# Swaps at an antibody interface with a carboxymuconolactone decarboxylase-like protein

Target sequence: MKHHKIVSNARELFGDIAPTFVRYSEEVLFEDVWRREQLSLRERSLLTVSALVAGGLTEQLHYHLHLAQENGLTEEELIEAMTHLAFYAGWPRAAAAIQVAKDVFQGNTEG

Starting antibody Fv: VH: QVQLQESGPGLVKPSQTLSLTCSFSGFPFNTEAIRIGWIRQPSGKGLEWLAYIQADDKAFYNPSLKSRLTISKDTSKNQVSLKITSVTAADTAVYFCARFTNWSADYWGQGTLVTVSS VL: DIQMTQSTSSLSASVGDRVTITCRASQRLYGLVAWYQQKPGKAVKLLIYYSSQLESGVPSRFSGSGSGTDYTLTISSLQQEDFATYFCQQTLRRPPTFGQGTKLEIK

Structure prediction before any mutation:
């Protein structure tokens, strides 16, 4: 019940041009590395989001913010992580990530 | 197995408050990855998301209707409720309860028709 | 709000046909699209999420694809039970919004 399939569209995006890359993404990354118990899914999502923020890789953040929430990270925790990373990865990269987070979390009206 | 069931008044007079209840079972409602909420469909028309609520009581509303909507939950009863104030004929629709993840609305109730008429 | 457009409101096909239903978004969705089947008197059923992932229990004749603003649902060999209305939905951000629906009629 807790073992949710980890979503990936690498095959759709790259299957024609990079079949080995896709196979490794599906079979090794998501079916092996992400399933190793030394770190929880929550911890792995936090690491992955942090790496994308620090690398300025905002294209993949839309997907990984959704996955991070599924894995138990809150909107508030994810914004805190990006704020923290402004001091280590640089303010422009953190700001770009926060803009992606705004797009993903948009419409938060508590009420 | 996941189940959601809507319960509502069937008929509501204009200007009154529409109250809907969703009873759910078959899954834990204890993480922020899961939301339970409401989608409506007027006859012959498209689907419109209204609101959903997380386990920590954080609620989210369609901005176009926010001033009229209130969603709440009762965890002890496994229920989520929606109120729509000041209803008009435009609020006549089938109302669905659904479970939401970040990827989809993965389970839906069968829907309950609410008609707003004098 | 992100607008989702299904330009074809009704589509006729025969059992065994390959059918494609299209959906266009007003902005890039990064694959965050779901597809649903609605039959009269029944609960709406999730078919596809994240543009191409088949929901558990959904027949393998259903598939999804797309990128950017353009997404498709394909039924590879149409069956009699596939007569229904099909909706796309963007799941990028709130409010989640739906296409107008495409009614699939079997000849």

The target was a bacterial protein containing a carboxymuconolactone decarboxylase-like domain. The site centred on a helical stretch bearing Glu59, His62, Tyr63, His66 and Glu70, flanked by residues near the N terminus, the acidic pair Glu75 and Glu76, and the C-terminal segment from Asp103 onward.

All complexes here were modelled, and all binding outcomes were predicted from them rather than measured. Each candidate was compared with the template, the best design up to that point. Binder residues are labelled heavy or light, and unlabelled residues belong to the target. Numbering runs sequentially along each chain.

## 1. Heavy A59K

Heavy Ala59, in CDR-H2, only grazed the target's tail at Thr109, Glu110 and Gly111. A59K left predicted binding about the same, and the template was kept. The lysine formed a backbone-to-backbone hydrogen bond with Glu110, and heavy Lys66 also settled against that residue. A probably flexible tail may offer little reward for such contacts.

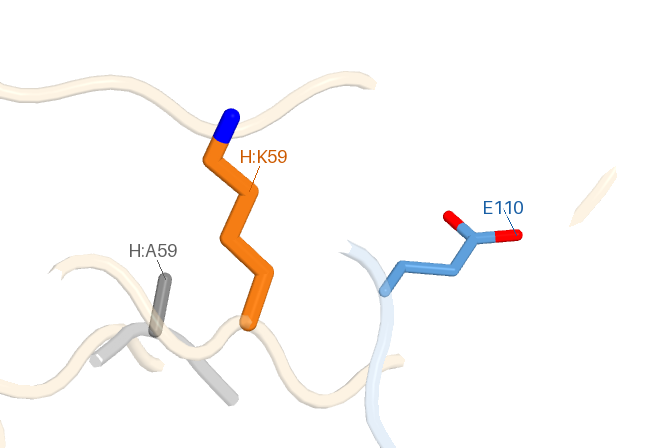
Heavy A59K beside Glu110, with the old side chain gray, the new one orange and the target blue. The close-ups each come from a single predicted structure, whose polar contacts are dashed; a bond that most other predictions lack is treated as absent in the text.

## 2. Heavy W103F/light L32F

Heavy Trp103, in CDR-H3, lay against Val7, Tyr63, His66 and Leu67 and hydrogen-bonded to Glu70, while light Leu32, in CDR-L1, touched His66. After both swaps, the binder was expected to bind as before, so the template stood.

Heavy Phe103 touched Tyr63 and Glu70, light Phe32 spanned His62, Tyr63 and His66, and heavy Asn102 gained hydrogen bonds to His66 and Glu70. These gains may have offset the loss of the larger ring.

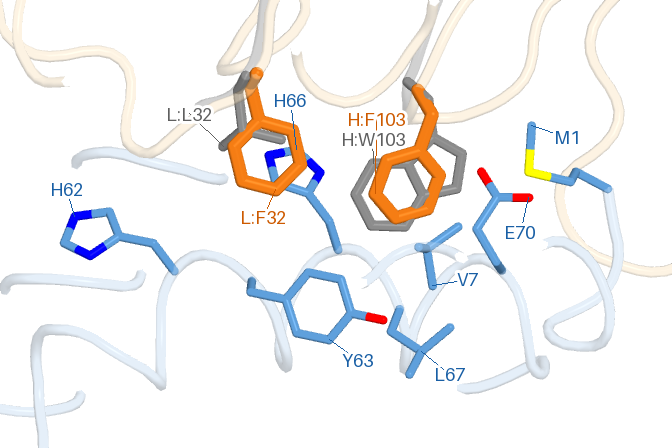
Heavy W103F/light L32F among Val7, His62, Tyr63, His66, Leu67 and Glu70.

## 3. Light Y30Q/S52Y

Light Tyr30, in CDR-L1, rested on Glu59 and His62, and light Ser52, in CDR-L2, met Glu12. The pair yielded a binder predicted to grip less firmly than the template. It could not be placed reliably on the target, so lost ring packing and crowding near Glu12 were only possible explanations.

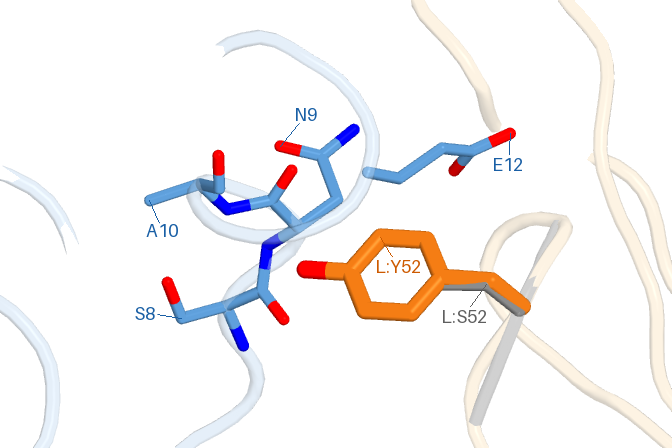
Light S52Y, overlaid on the template's pose, near Ser8, Asn9, Ala10 and Glu12.

## 4. Heavy R35H/light R94H

Heavy Arg35, in CDR-H1, brushed Gln69. Light Arg94, in CDR-L3, formed a salt bridge with Glu75, hydrogen-bonded to the Phe105 backbone and touched Gly107. The two histidines left a weaker predicted binder whose position was uncertain. Being shorter and mostly neutral, histidine would struggle to keep that salt bridge, although either swap could have contributed.

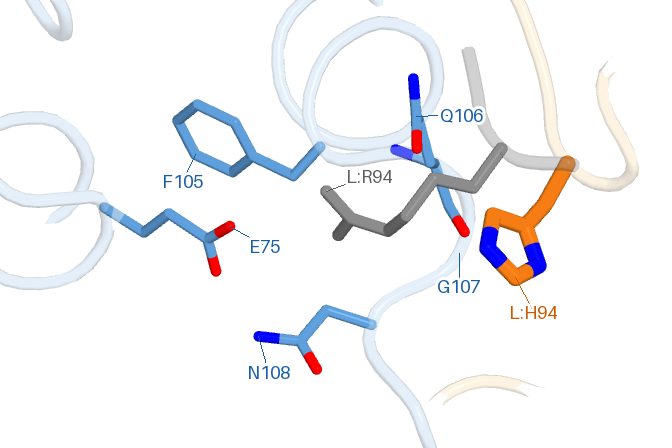
Light R94H near Glu75, Phe105 and Gly107.

## 5. Light R94L

This swap replaced only light Arg94, the partner of Glu75 and Phe105. After R94L, the binder was expected to bind more loosely. No dependable arrangement emerged, but leucine's side chain offers neither charge nor a hydrogen-bond donor, suggesting that hydrophobic bulk could not stand in for arginine's polar tip.

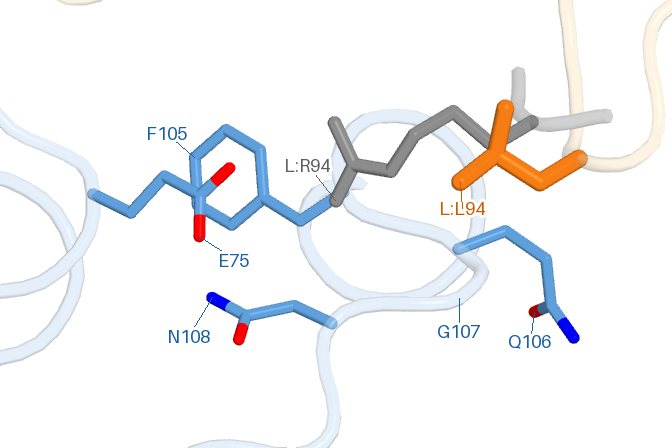
Light R94L with Glu75 and the stretch from Phe105 to Asn108.

## 6. Light Y30S/R93N

Light Tyr30 covered Glu59 and His62, while light Arg93 lay along Asp103, Val104 and Gln106, forming a salt bridge with Asp103. The swaps yielded a binder with a looser computed grip than the template. Its contacts were unresolved, and the cost could have come from losing the ring, the arginine or both.

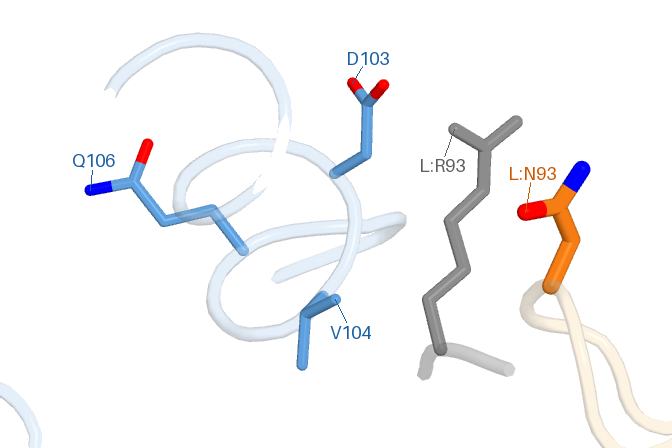
Light R93N beside Asp103, Val104 and Gln106.

## 7. Light Y30N/Y50T

Light Tyr30 met Glu59 and His62, and light Tyr50, in CDR-L2, spread across Val7, Ser8, Asn9 and Tyr63. Replacing both left a far weaker predicted binder, with no trustworthy placement. Small polar side chains probably could not cover the surfaces that the two rings had occupied.

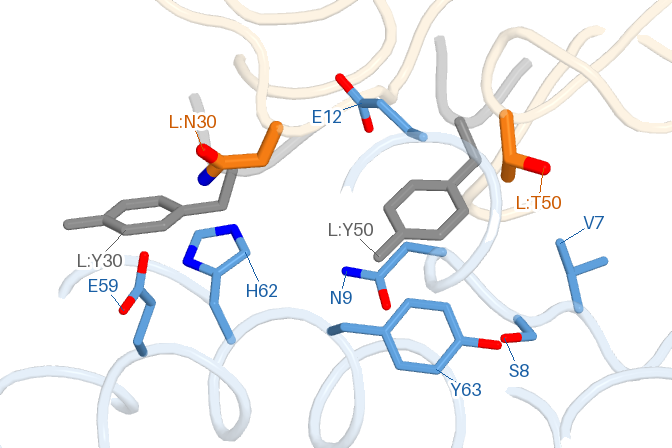
Light Y30N/Y50T with Val7, Ser8, Asn9, Glu59, His62 and Tyr63.

## 8. Heavy W103Y

Heavy Trp103 joined the patch of Val7, Tyr63, His66 and Leu67 while bonding to Glu70. After W103Y, binding was predicted to loosen, and the geometry was unclear. Tyrosine may have been unable to match tryptophan's breadth and hydrogen-bond direction. Phenylalanine had been tolerated here, but in the company of light L32F, which perhaps compensated.

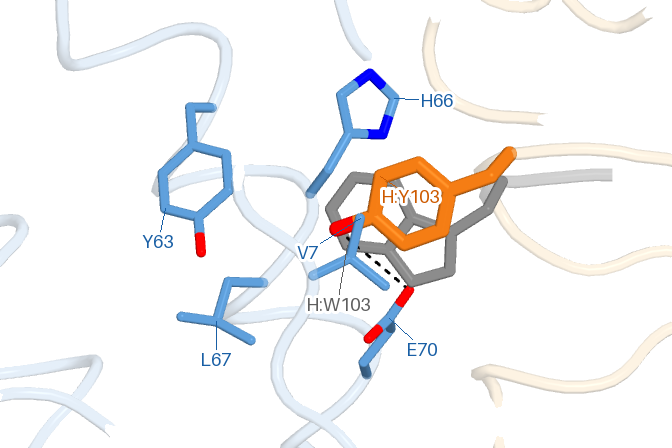
Heavy W103Y among Val7, Tyr63, His66, Leu67 and Glu70.

## 9. Heavy E32N

Heavy Glu32, in CDR-H1, leaned on Thr74. E32N yielded a binder predicted to grip more firmly, and it became the template.

The asparagine made no lasting target contact. Elsewhere, the backbone of light Leu92 gained a hydrogen bond to His66, while heavy Asn102 lost its bond to the His66 backbone. That exchange did not clearly explain the gain. Removing a negative charge near Glu75 and Glu76 may have eased repulsion.

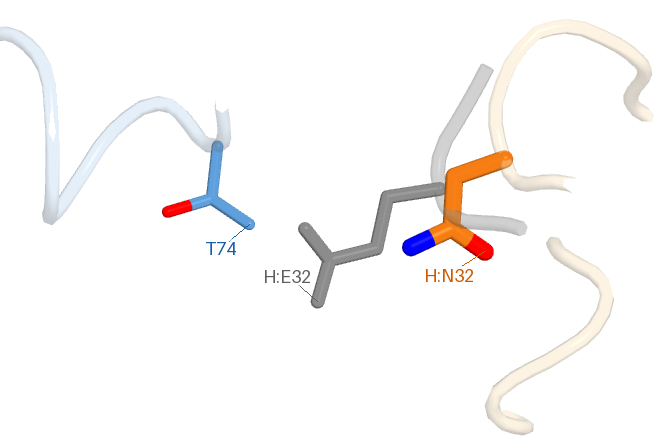
Heavy E32N beside Thr74.

## 10. Light Y30F

Light Tyr30 still sat against Glu59 and His62. Y30F left an about equally good predicted binder and was not carried forward. Phenylalanine kept the same contacts, suggesting that the ring did the work and the hydroxyl added little.

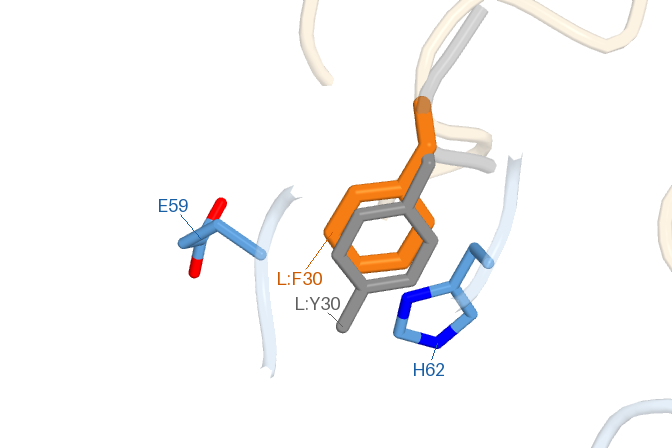
Light Y30F with Glu59 and His62.

## 11. Heavy A59K/N102H

In this template, heavy Ala59 skimmed Asn108, and heavy Asn102, in CDR-H3, touched His66. After the swaps, the binder was expected to bind tighter, and both entered the template.

Heavy His102 lay against His66, Gln69 and Glu70, whereas heavy Lys59 found no stable partner. Since A59K alone had made little difference earlier, the histidine's broader fit along the helix was the likelier cause, though it was never tested separately.

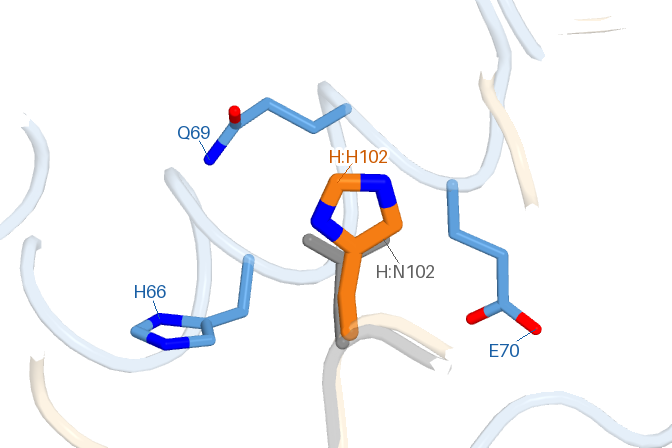
Heavy N102H alongside His66, Gln69 and Glu70.

## 12. Light R93K/R94W

Light Arg93 touched Asp103 and Val104, and light Arg94 held Glu75 and the Phe105 backbone. The swaps yielded a binder predicted to grip far less firmly than the template.

Light Lys93 scarcely reached Asp103, light Trp94 rested on Gly107, and light Leu92 lost its hydrogen bond to His66. Losing the polar links of light Arg94 probably mattered, as with R94L, but the lysine may have shared the cost.

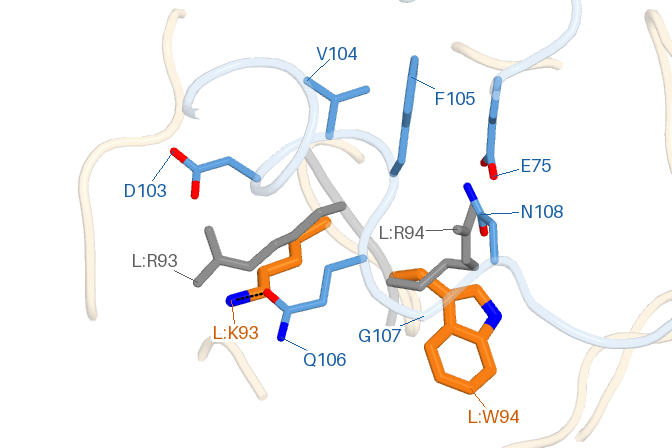
Light R93K/R94W near Glu75, Asp103, Val104, Phe105 and Gly107.

## 13. Light Y49L/R94Q

Light Tyr49, a framework residue, touched Val7, while light Arg94 linked Glu75 and Phe105. The pair left a much weaker predicted binder.

Light Leu49 lost hold of Val7. Light Gln94 kept the Phe105 bond and reached Asn108 and Thr109, but the salt bridge was gone. The binder also shifted, parting heavy Lys58 from Glu76 and heavy Trp103 from Val7. New contacts, including a hydrogen bond from light Tyr50 to Glu70, apparently could not repay these losses.

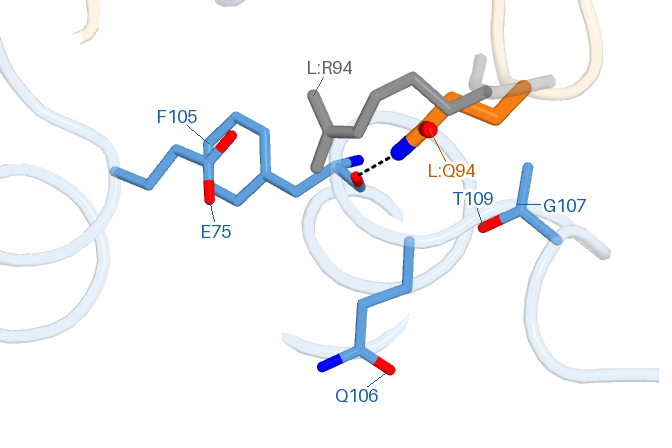
Light R94Q with Glu75, Phe105, Gly107 and Thr109.

## 14. Heavy A105I/light R93Q

Heavy Ala105, in CDR-H3, had no persistent target contact, and light Arg93 lay against Asp103 and Val104. After the swaps, binding was predicted to tighten, and this candidate became the template.

Light Gln93 hydrogen-bonded to the Asp103 backbone and still touched Val104, while heavy Ile105 gained no target partner. Glutamine may have suited the exposed backbone at this helix end, and isoleucine may have steadied its own loop. Their contributions could not be separated.

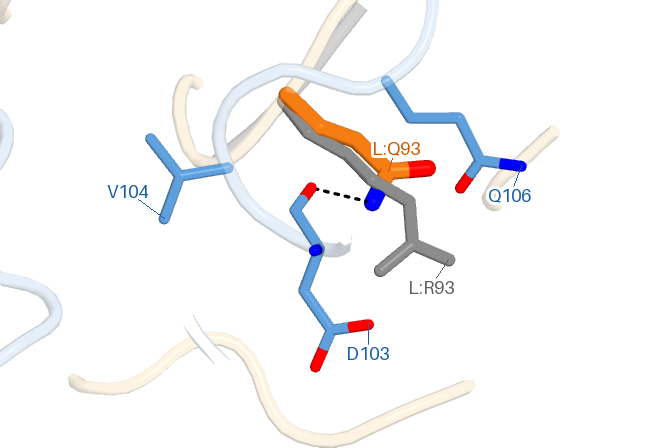
Light R93Q beside Asp103, Val104 and Gln106.

## 15. Light R28Q/Y30N

Light Arg28, in CDR-L1, formed a salt bridge with Glu59, next to light Tyr30 on Glu59 and His62. The swaps yielded a binder with a far weaker computed grip than the template. Its position was poorly defined, but removing both charge and ring plausibly released this end of the helix.

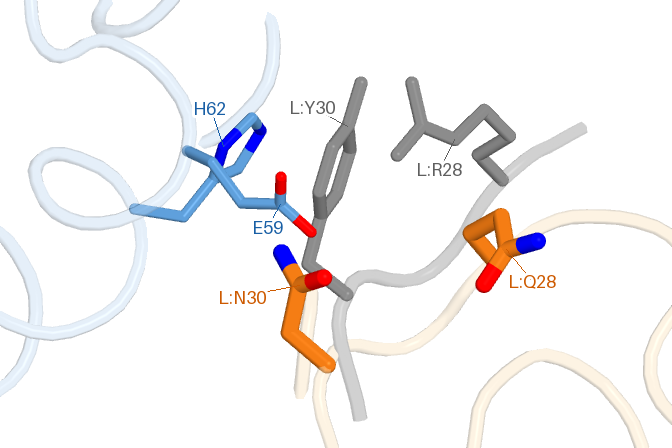
Light R28Q/Y30N near Glu59 and His62.

## 16. Light Y50A/Q53H

Light Tyr50 covered Val7, Ser8, Asn9 and Tyr63, and light Gln53 hydrogen-bonded to Glu12 and the Ser8 backbone. The swaps left a far weaker predicted binder.

Light Ala50 hardly reached Val7, and light His53 kept the bond to Ser8 but not to Glu12. Extra CDR-H3 contacts with His66 and Glu70 did not compensate. The missing ring was a likely contributor, though the swaps were not tested apart.

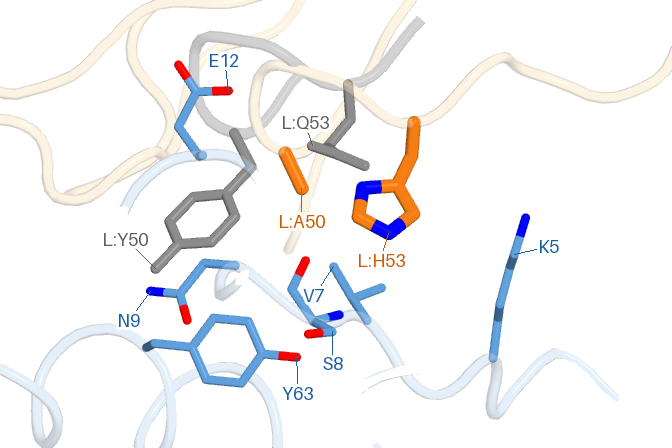
Light Y50A/Q53H among Val7, Ser8, Asn9, Glu12 and Tyr63.

## 17. Heavy N32S/light L32E

Heavy Asn32 made only glancing contact with Gln69, while light Leu32 nestled against His62 and His66. After the swaps, the binder was expected to bind far more loosely, and the template stood. The complex was too uncertain to read, but placing glutamate in a packed position facing an acidic site seemed the likelier problem.

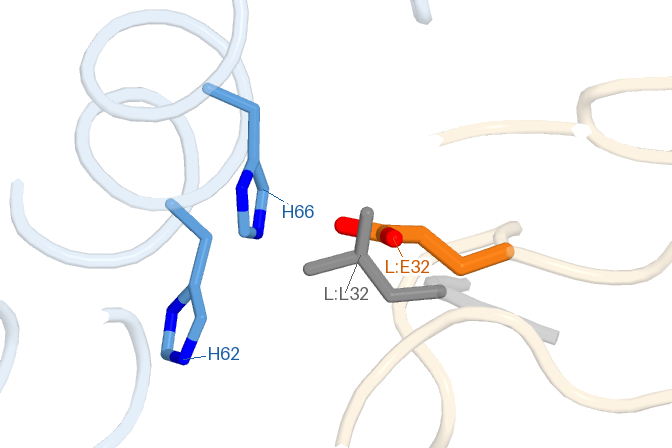
Light L32E beside His62 and His66.

## The overall best design

Final sequence: VH: QVQLQESGPGLVKPSQTLSLTCSFSGFPFNTNAIRIGWIRQPSGKGLEWLAYIQADDKKFYNPSLKSRLTISKDTSKNQVSLKITSVTAADTAVYFCARFTHWSIDYWGQGTLVTVSS VL: DIQMTQSTSSLSASVGDRVTITCRASQRLYGLVAWYQQKPGKAVKLLIYYSSQLESGVPSRFSGSGSGTDYTLTISSLQQEDFATYFCQQTLQRPPTFGQGTKLEIK

Candidate 14 ranked highest, carrying heavy E32N/A59K/N102H/A105I and light R93Q. Its predicted binding was far better than that of the starting design, and its interface was modelled with moderate confidence.

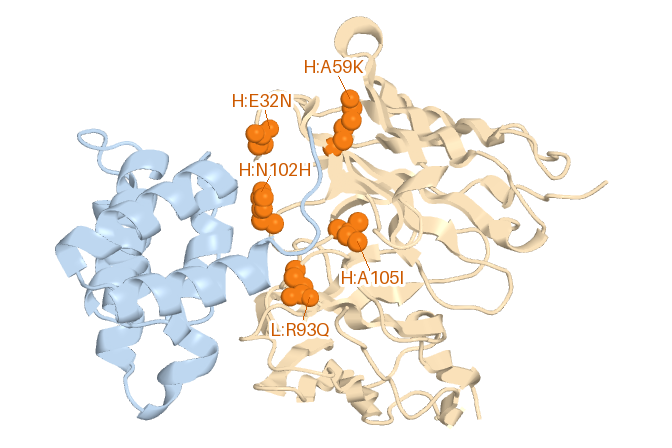
The final complex, with the target pale blue, the binder pale orange and side chains that differ from the start as orange spheres.

## What this target wants from a binder

The predictions favored broad rings over the central helix and the N-terminal segment: tryptophan at heavy 103, tyrosine at light 50, tyrosine or phenylalanine at light 30, and probably histidine at heavy 102. Light 32 appeared to need a hydrophobic side chain against His62 and His66.

Around that core, they favored positive charges paired with target glutamates. The best supported was light Arg94 with Glu75, since every candidate that replaced it fared worse. Light Arg28 with Glu59 and heavy Lys58 with Glu76 fitted the same pattern. Charge was not needed everywhere, as the best design used glutamine at light 93 and asparagine at heavy 32.

The predictions argued against acidic side chains at heavy 32 and probably light 32, small replacements for the rings at light 30 and 50, and giving up the Glu75 salt bridge for bulk or neutral hydrogen bonds.